Interviewer: A phenylalanine on a helix stands out at this site on PaaI, an acyl-coenzyme A thioesterase from Pseudomonadota. The binder is a nanobody.

The target sequence is: MDADQIAQACAQQMFSHDNVSRTMGMEIVHMACRQSEVTMRVTAEMLNGHQTCHGGQIFSLADSAFAFACNSENESAVASACSIDFLRPAKENDVLTARAQALHQGRRVGIYIVNITNQNQELVAIFKGNSARLNQAVLPPDQRSDS

The starting nanobody is: EVQLVESGGGLVQPGGSLRLSCAASGFTDIISIYSWVRQAPGKGLEWIGRISSTGITRYNPSLKSLVTISRDNSKNTLYLQMNSLRAEDTATYYCARHDPRSDPALLETVEGLAYWGQGTTVTVSS

Here is the predicted structure of the unmutated complex.
Amino acid sequence: MDADQIAQACAQQMFSHDNVSRTMGMEIVHMACRQSEVTMRVTAEMLNGHQTCHGGQIFSLADSAFAFACNSENESAVASACSIDFLRPAKENDVLTARAQALHQGRRVGIYIVNITNQNQELVAIFKGNSARLNQAVLPPDQRSDS
Amino acid sequence: EVQLVESGGGLVQPGGSLRLSCAASGFTDIISIYSWVRQAPGKGLEWIGRISSTGITRYNPSLKSLVTISRDNSKNTLYLQMNSLRAEDTATYYCARHDPRSDPALLETVEGLAYWGQGTTVTVSS
Repeated sequence: MDADQIAQACAQQMFSHDNVSRTMGMEIVHMACRQSEVTMRVTAEMLNGHQTCHGGQIFSLADSAFAFACNSENESAVASACSIDFLRPAKENDVLTARAQALHQGRRVGIYIVNITNQNQELVAIFKGNSARLNQAVLPPDQRSDS
Repeated sequence: EVQLVESGGGLVQPGGSLRLSCAASGFTDIISIYSWVRQAPGKGLEWIGRISSTGITRYNPSLKSLVTISRDNSKNTLYLQMNSLRAEDTATYYCARHDPRSDPALLETVEGLAYWGQGTTVTVSS
């Protein structure tokens, strides 16, 4: 597998066990080495008392996109620090897209930025995540295509 | 090289059920999103629903109770199960693959679809 195929396999493996991302209706649209693109529609259950999407829901979308990107080289990694800036409210039925990419990836520490846009391509939030590699693989041993 | 081939269309009585298949070949990406789309005679394209490589489905709200989309990744095959068919469900049914370069906001439209099959015709008639 090339680097982008490895990224896709890692994300599919992680997503299959990711109850938060699945139940929130997140969908992986694109994977490449150190990059991810994940979407989520804002549901009524995600709204705060001001009828806008709760910031924690937007954070969760960004965090999932970050996780897929920083684990994309089959080097298991966890978040060590994350921050988010909210720039525009999101409303019910908005389709949010989180696009993660590496700003830096060393041997153990990565820094990733995630831009979150709505269906009009307007910037809703910017997320920065610091990752730490665990010296473990994401994929099970001997994982190959069966076709 | 890449190909989508629909099958399973035909004549069915009102109230009946039908399962359409779409065989995908030549695509190398593991992450993929496919849609079913239909076009009734003299009408525009109507998006039915989509399925991701991980099994997440979304449906056109007007059709949600009538259809189920599934996929078998080991066979590279998509399915559209239709139940309680009515005369207005007479159409050509297409499977199509989402363009990974298009805006994800287009996932529930026909505009985000890059590769199309040739379609299979379903006729609901006594």

How do they meet?

Designer: Every structure and effect on binding here is computed from a model of the interface, not measured. Numbering is sequential along each chain, with no antibody scheme.

That phenylalanine, Phe15, lies against Thr54 and Ile56 of the binder's CDR2, whose Arg50 forms a salt bridge with target Glu27. In CDR1, Asp29, Ile30 and Ile31 gather around target Gln8. In CDR3, Pro104 rests on the target's strands, while Asp103 and Ala105 reach target loop residues Gln121 and Gln119, respectively.

Interviewer: Would P100Y, in CDR3, be preferred over the starting design?

Designer: No, the start is predicted to bind better and remains the parent, the design each candidate builds on. Binder Pro100 only grazes target His30 and Glu37. With tyrosine there is no reliable pose, so contacts cannot explain the loss.

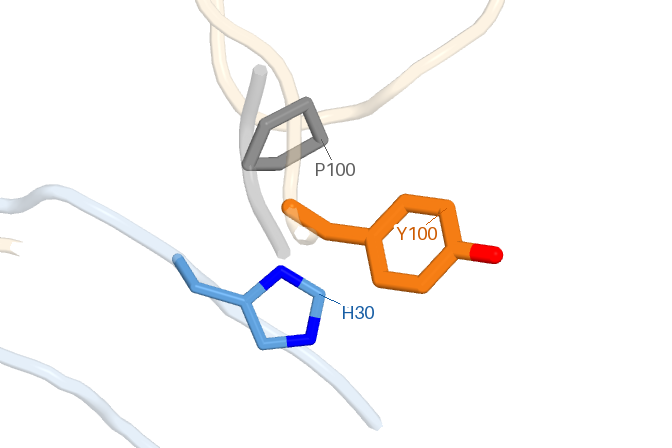
P100Y laid onto the earlier pose near target His30, with the old side chain gray, the new one orange and the target's residues blue. Here and below, any dashes link polar atoms that lie close in one sampled model; a bond that most other predictions lack is treated as absent in the text.

Interviewer: Does I31Y, in CDR1, give the target a stronger partner?

Designer: No, a weaker one is predicted. Binder Ile31 nestles against target Gln8, Ile28 and Met31, and the candidate cannot be placed with confidence. A long ring with a polar tip may fit this largely greasy patch poorly.

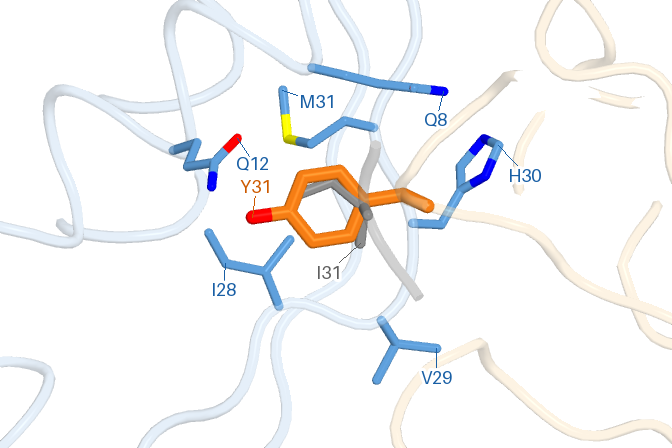
I31Y among target Gln8, Gln12, Ile28 and Met31.

Interviewer: Would H98W, in CDR3, leave the nanobody binding any differently?

Designer: Yes, far more strongly in the prediction, and it becomes the parent. Binder His98 hardly reaches target Val29, whereas tryptophan lies against it, plausibly burying the valine under its broad ring. The gain comes even though binder Arg58 loses a hydrogen bond to the target's Gly25 backbone and binder Pro104 eases off target Val29 and Glu37.

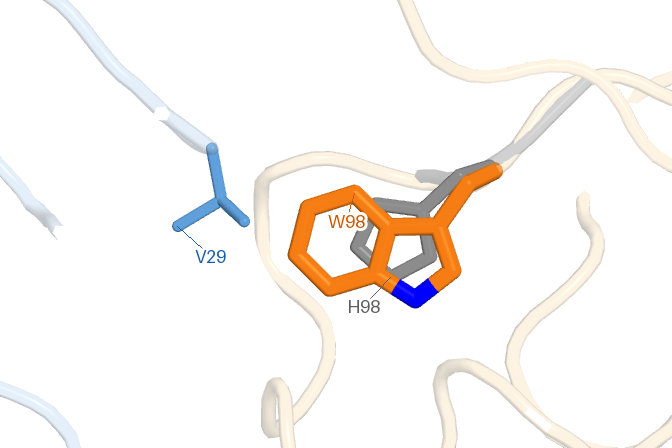
H98W beside target Val29.

Interviewer: Would S32A/T54S, spanning CDR1 and CDR2, be preferred over this parent?

Designer: No, the parent is expected to bind better. Binder position 32 has no lasting contact either way. Binder Thr54 touches target Gln12 and Phe15, and its backbone hydrogen-bonds to target Arg22; serine keeps only Phe15. Binder Ser53 also loses its hydrogen bond to Gln12. Threonine's methyl group may matter, though the pair does not isolate it.

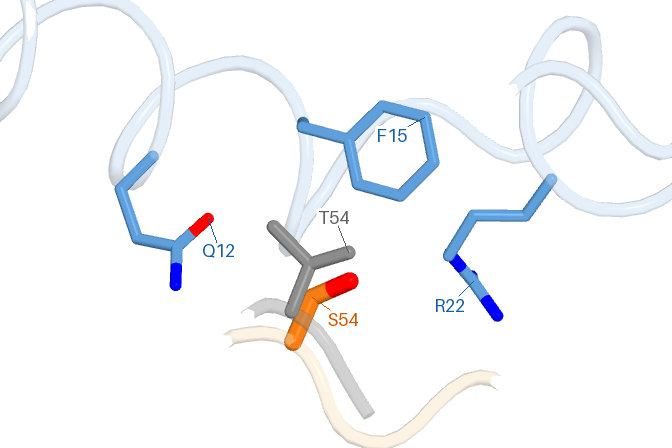
T54S with target Gln12, Phe15 and Arg22.

Interviewer: Does S53Y/W98S, in CDR2 and CDR3, make a stronger partner?

Designer: No, a far weaker one by prediction, with no dependable pose. The substitutions replace the serine that bonds to target Gln12 and the ring that covers target Val29. Either could be costly.

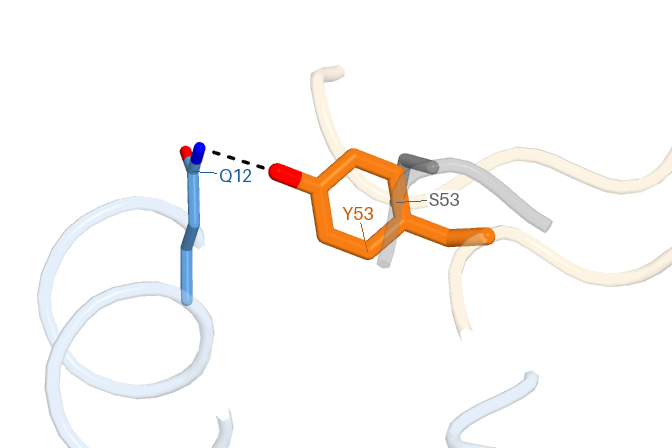
S53Y beside target Gln12.

Interviewer: Would T54N/A105Q, in the same loops, change binding?

Designer: Yes, computed binding is far weaker, and the placement becomes uncertain. In the parent, Thr54 meets target Phe15 and Ala105 sits against target Gln119. Larger, polar amides may suit these close contacts poorly, but their effects cannot be separated.

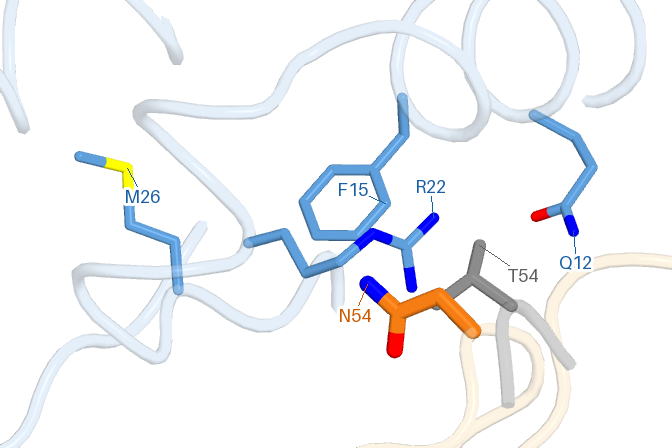
T54N with target Gln12, Phe15, Arg22 and Met26.

Interviewer: Would T54S/L106D be favored over the parent?

Designer: No, the parent binds better in the model. Binder Ser54 keeps target Phe15 and hydrogen-bonds to target Gln12, but gives up threonine's packing against Gln12 and the bond to target Arg22. Position 106, in CDR3, has no stable target contact before or after, so any effect of its new charge is probably indirect.

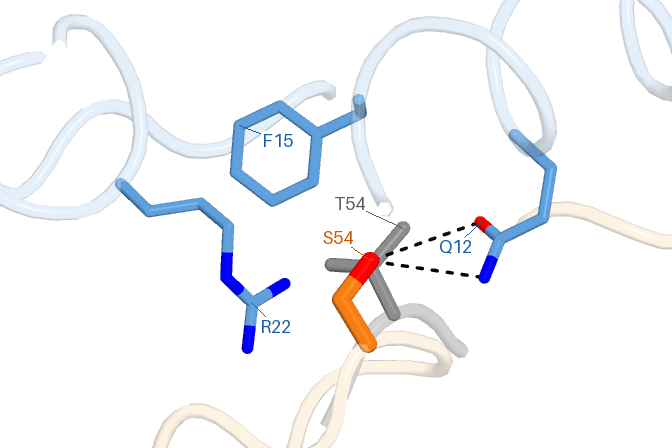
T54S near target Gln12, Phe15 and Arg22.

Interviewer: Does T54M/D103N offer the target a stronger partner?

Designer: Yes, a stronger one is predicted, and both substitutions carry forward. Binder Met54 retains target Gln12 and Phe15 and extends to Ile28, as suits a flexible, hydrophobic side chain. Binder Asn103 hydrogen-bonds to the target's Gln119 backbone, where aspartate bonds to Gln121. These contacts may outweigh the lost bonds from binder positions 54 and 53 to target Arg22 and Gln12, though neither substitution earns the credit alone.

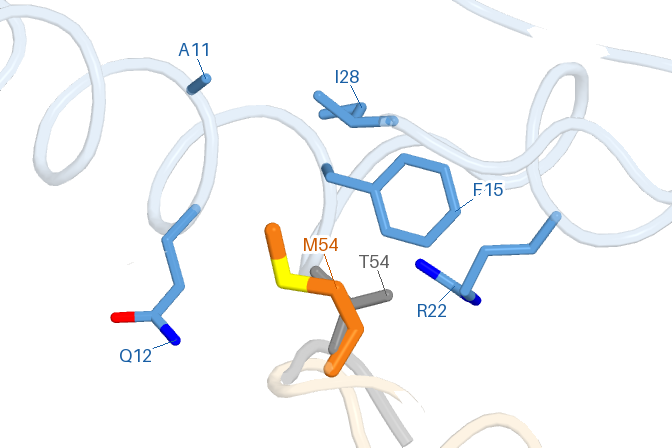
T54M among target Gln12, Phe15, Arg22 and Ile28.

Interviewer: Would P104T, in CDR3, make any difference to binding?

Designer: Yes, it is expected to weaken it. Binder Pro104 rests on target Thr39 and Thr97. Threonine keeps both, adds target Glu37 and hydrogen-bonds to Thr97, while binder Ile33 reaches target Val29. However, binder Asn103 loses its bond to the target backbone. Proline's rigidity may hold the loop in a useful shape.

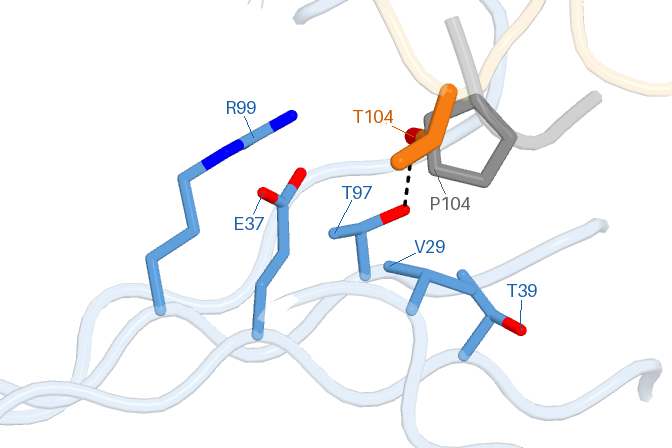
P104T with target Glu37, Thr39 and Thr97.

Interviewer: Would W98F be preferred for engaging the target?

Designer: No, neither is predicted to bind better, so tryptophan stays. Phenylalanine also covers target Val29, and binder Pro104 gains contact there. Either large hydrophobic ring seems to serve.

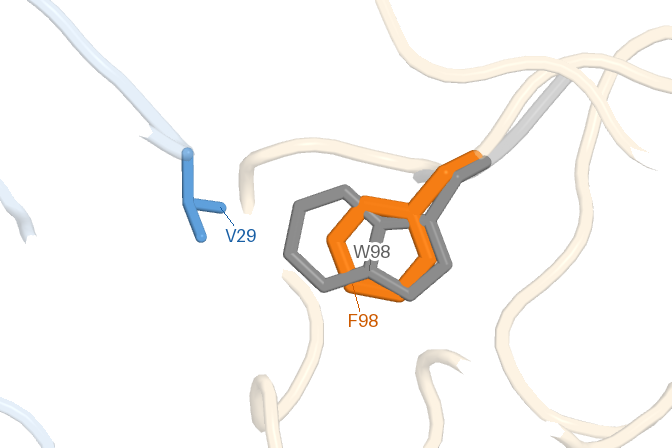
W98F beside target Val29.

Interviewer: Does I30Q/I56W, in CDR1 and CDR2, produce a stronger partner?

Designer: No, a much weaker one in the model, without a trustworthy pose. Binder Ile30 fits against target Gln8 and Ala9, and binder Ile56 against target Phe15 and Glu27. Added polarity at the first or bulk at the second could spoil the fit.

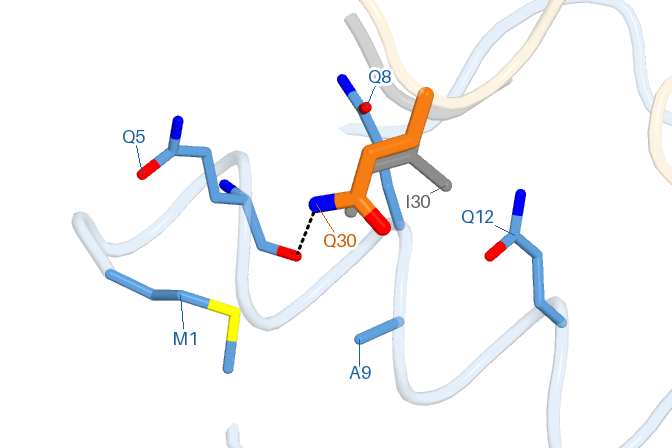
I30Q near target Gln5, Gln8, Ala9 and Gln12.

Interviewer: Would D29S/P100L bind any differently from the parent?

Designer: Yes, more weakly, by prediction. Binder Ser29 still hydrogen-bonds to target Gln8 but lacks aspartate's packing, and binder Ile31 loses its backbone bond to that glutamine. Binder Leu100 only brushes target Val29 and His30, much as proline does, so it seems to offer little in return.

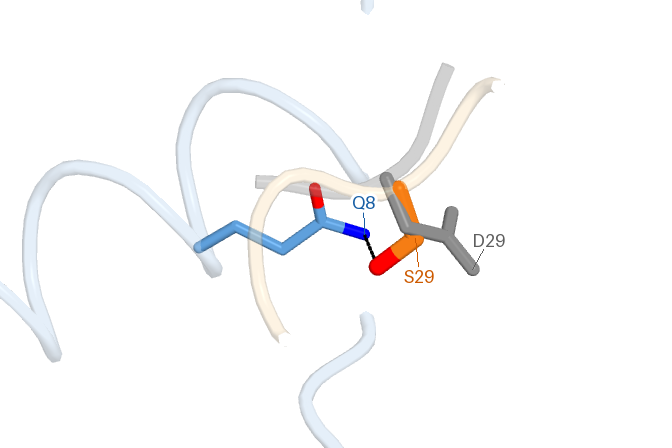
D29S beside target Gln8.

Interviewer: Would A105F, in CDR3, be preferred over the parent?

Designer: No, the parent has the better computed binding. Binder Ala105 tucks against target Val95 and Gln119; phenylalanine keeps only Gln119. Binder Ile33 gains target Val29, but binder Asn103 loses its bond to the target backbone, suggesting that the ring displaces the loop.

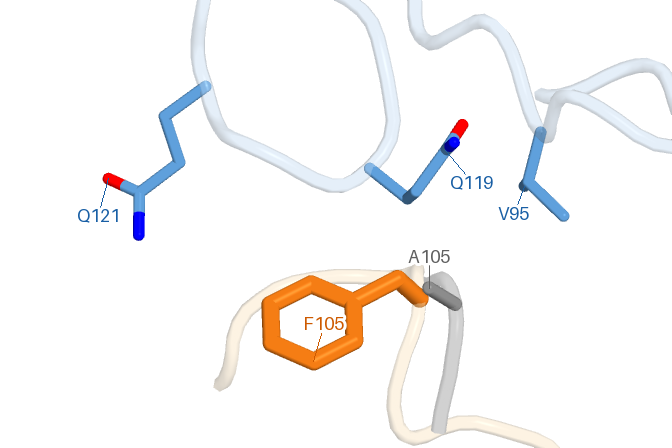
A105F with target Val95, Gln119 and Gln121.

Interviewer: Does A105L give the target a stronger partner?

Designer: No, a far weaker one is predicted. Leucine keeps alanine's contacts, binder Thr28 gains a backbone bond to target Gln5, and binder Pro104 adds target Val29 and Glu37. The binder's Asn103 bond disappears again, but the contacts hardly explain so large a drop.

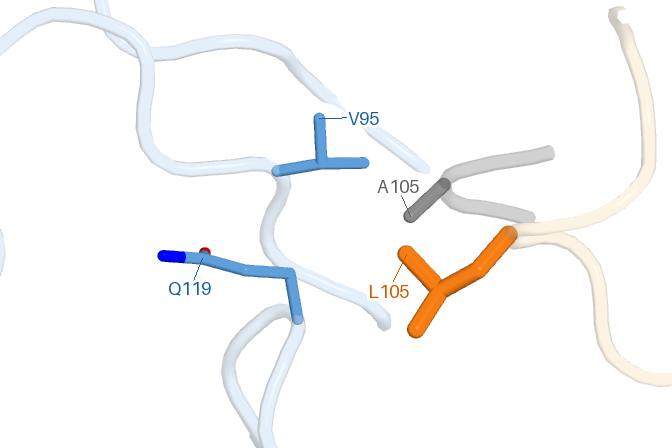
A105L with target Val95 and Gln119.

Interviewer: Would P100Y alter binding on the current parent?

Designer: Yes, modelled binding is stronger, and this candidate becomes the parent. Where proline skims target Val29, His30 and Glu37, tyrosine settles against His30, and binder Ile33 gains contact with Val29. The ring plausibly fills a gap. The same substitution hurts the starting design, so its benefit appears to depend on one or more of H98W, T54M and D103N.

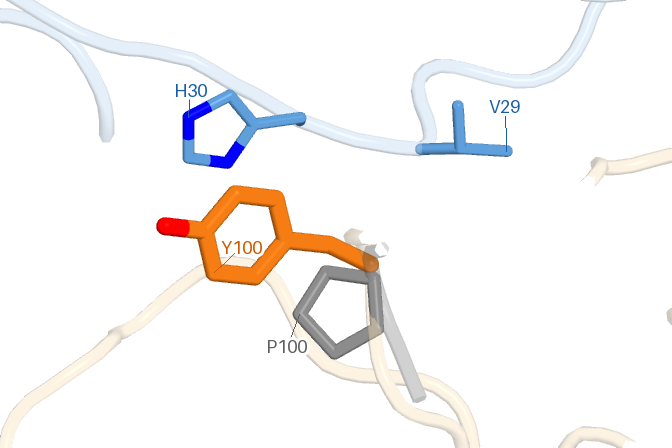
P100Y with target Val29 and His30.

Interviewer: Would D29S/R58K, in CDR1 and CDR2, be favored over that parent?

Designer: No, their predicted binding is about equal, and the parent stays. Binder Ser29 keeps the hydrogen bond to target Gln8 without the packing, and lysine, like arginine, scarcely reaches target Glu27. Binder Ile31 loses its backbone bond to Gln8, and binder Ile33 and Met54 leave target Val29 and Ile28, respectively, while binder Ala105 gains target Val95. Those shifts do not readily explain a tie.

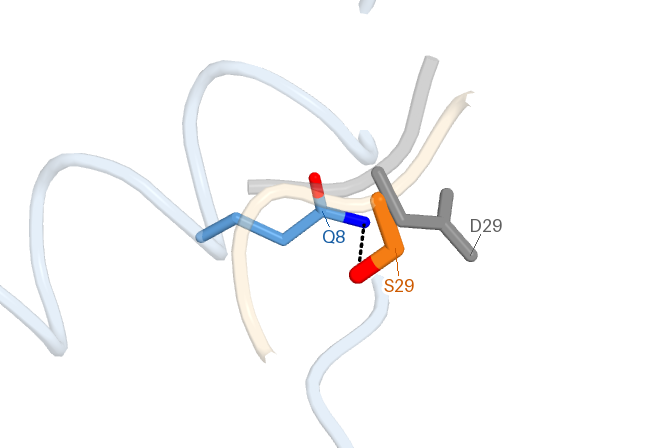
D29S near target Gln8.

Interviewer: Does D29F/M54T make a stronger partner?

Designer: No, a far weaker one is expected, and no pose is convincing. Phenylalanine's side chain cannot hydrogen-bond to target Gln8, and threonine lacks methionine's reach toward target Ile28. Either or both may be responsible.

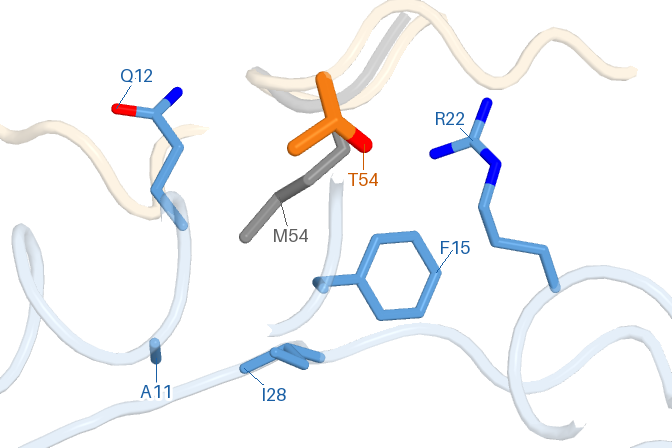
M54T laid onto the earlier pose, with target Gln12, Phe15, Arg22 and Ile28.

Interviewer: Would A105L change binding now that the parent carries Tyr100?

Designer: Yes, it is predicted to bind far more weakly. Leucine keeps target Gln119 and adds target Val95, while binder Pro104 loses target Thr97. Crowding may shift the loop, but the lost contact differs between the two leucine candidates, so the cause is unclear.

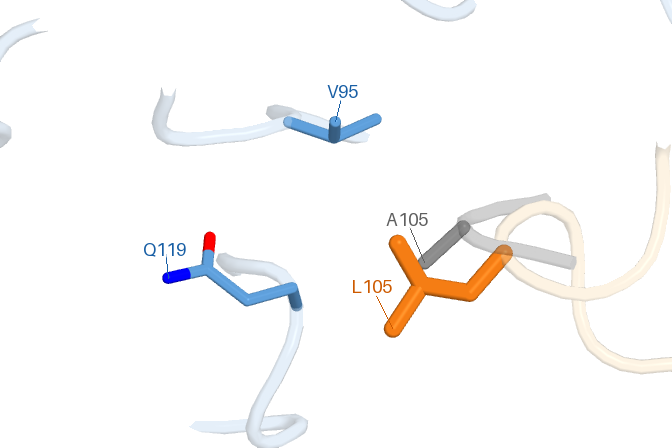
A105L beside target Val95 and Gln119.

Interviewer: Which design is best overall?

Designer: T54M/H98W/P100Y/D103N, which has a confidently modelled interface and is predicted to bind far better than the start.

Its sequence is: EVQLVESGGGLVQPGGSLRLSCAASGFTDIISIYSWVRQAPGKGLEWIGRISSMGITRYNPSLKSLVTISRDNSKNTLYLQMNSLRAEDTATYYCARWDYRSNPALLETVEGLAYWGQGTTVTVSS

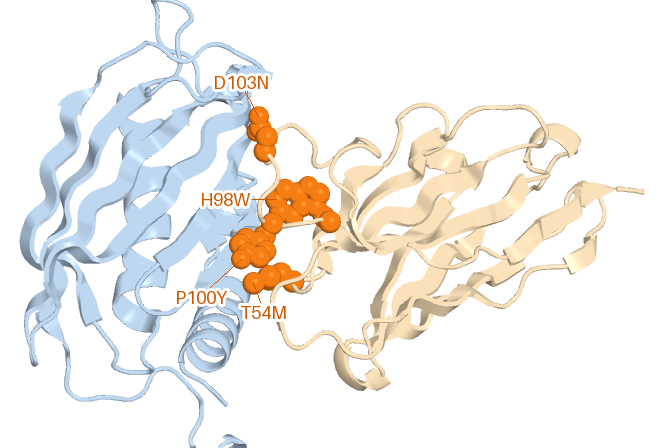
The whole final complex, with the target pale blue, the binder pale orange and the side chains that differ from the start as orange spheres.

Interviewer: What does this target want from a binder?

Designer: The predictions favor hydrophobic cover for target Phe15, Ile28 and Val29, with polar contacts around it. On the binder, the clearest preference is tryptophan or phenylalanine at 98. Methionine at 54 is favored together with asparagine at 103, and in that setting so is tyrosine at 100, against target His30. The favored design also keeps a small hydrogen-bonding side chain at 29 facing target Gln8, isoleucines at 30, 31 and 56, and Arg50 opposite target Glu27, though that salt bridge is never varied.

In CDR3, the predictions favor keeping rigid Pro104 and small Ala105. They argue against larger side chains at binder position 105 and tyrosine at 31 and, from paired substitutions only, against serine or asparagine at 54. An added contact is no guarantee of better predicted binding, especially when a neighboring residue loses its hold.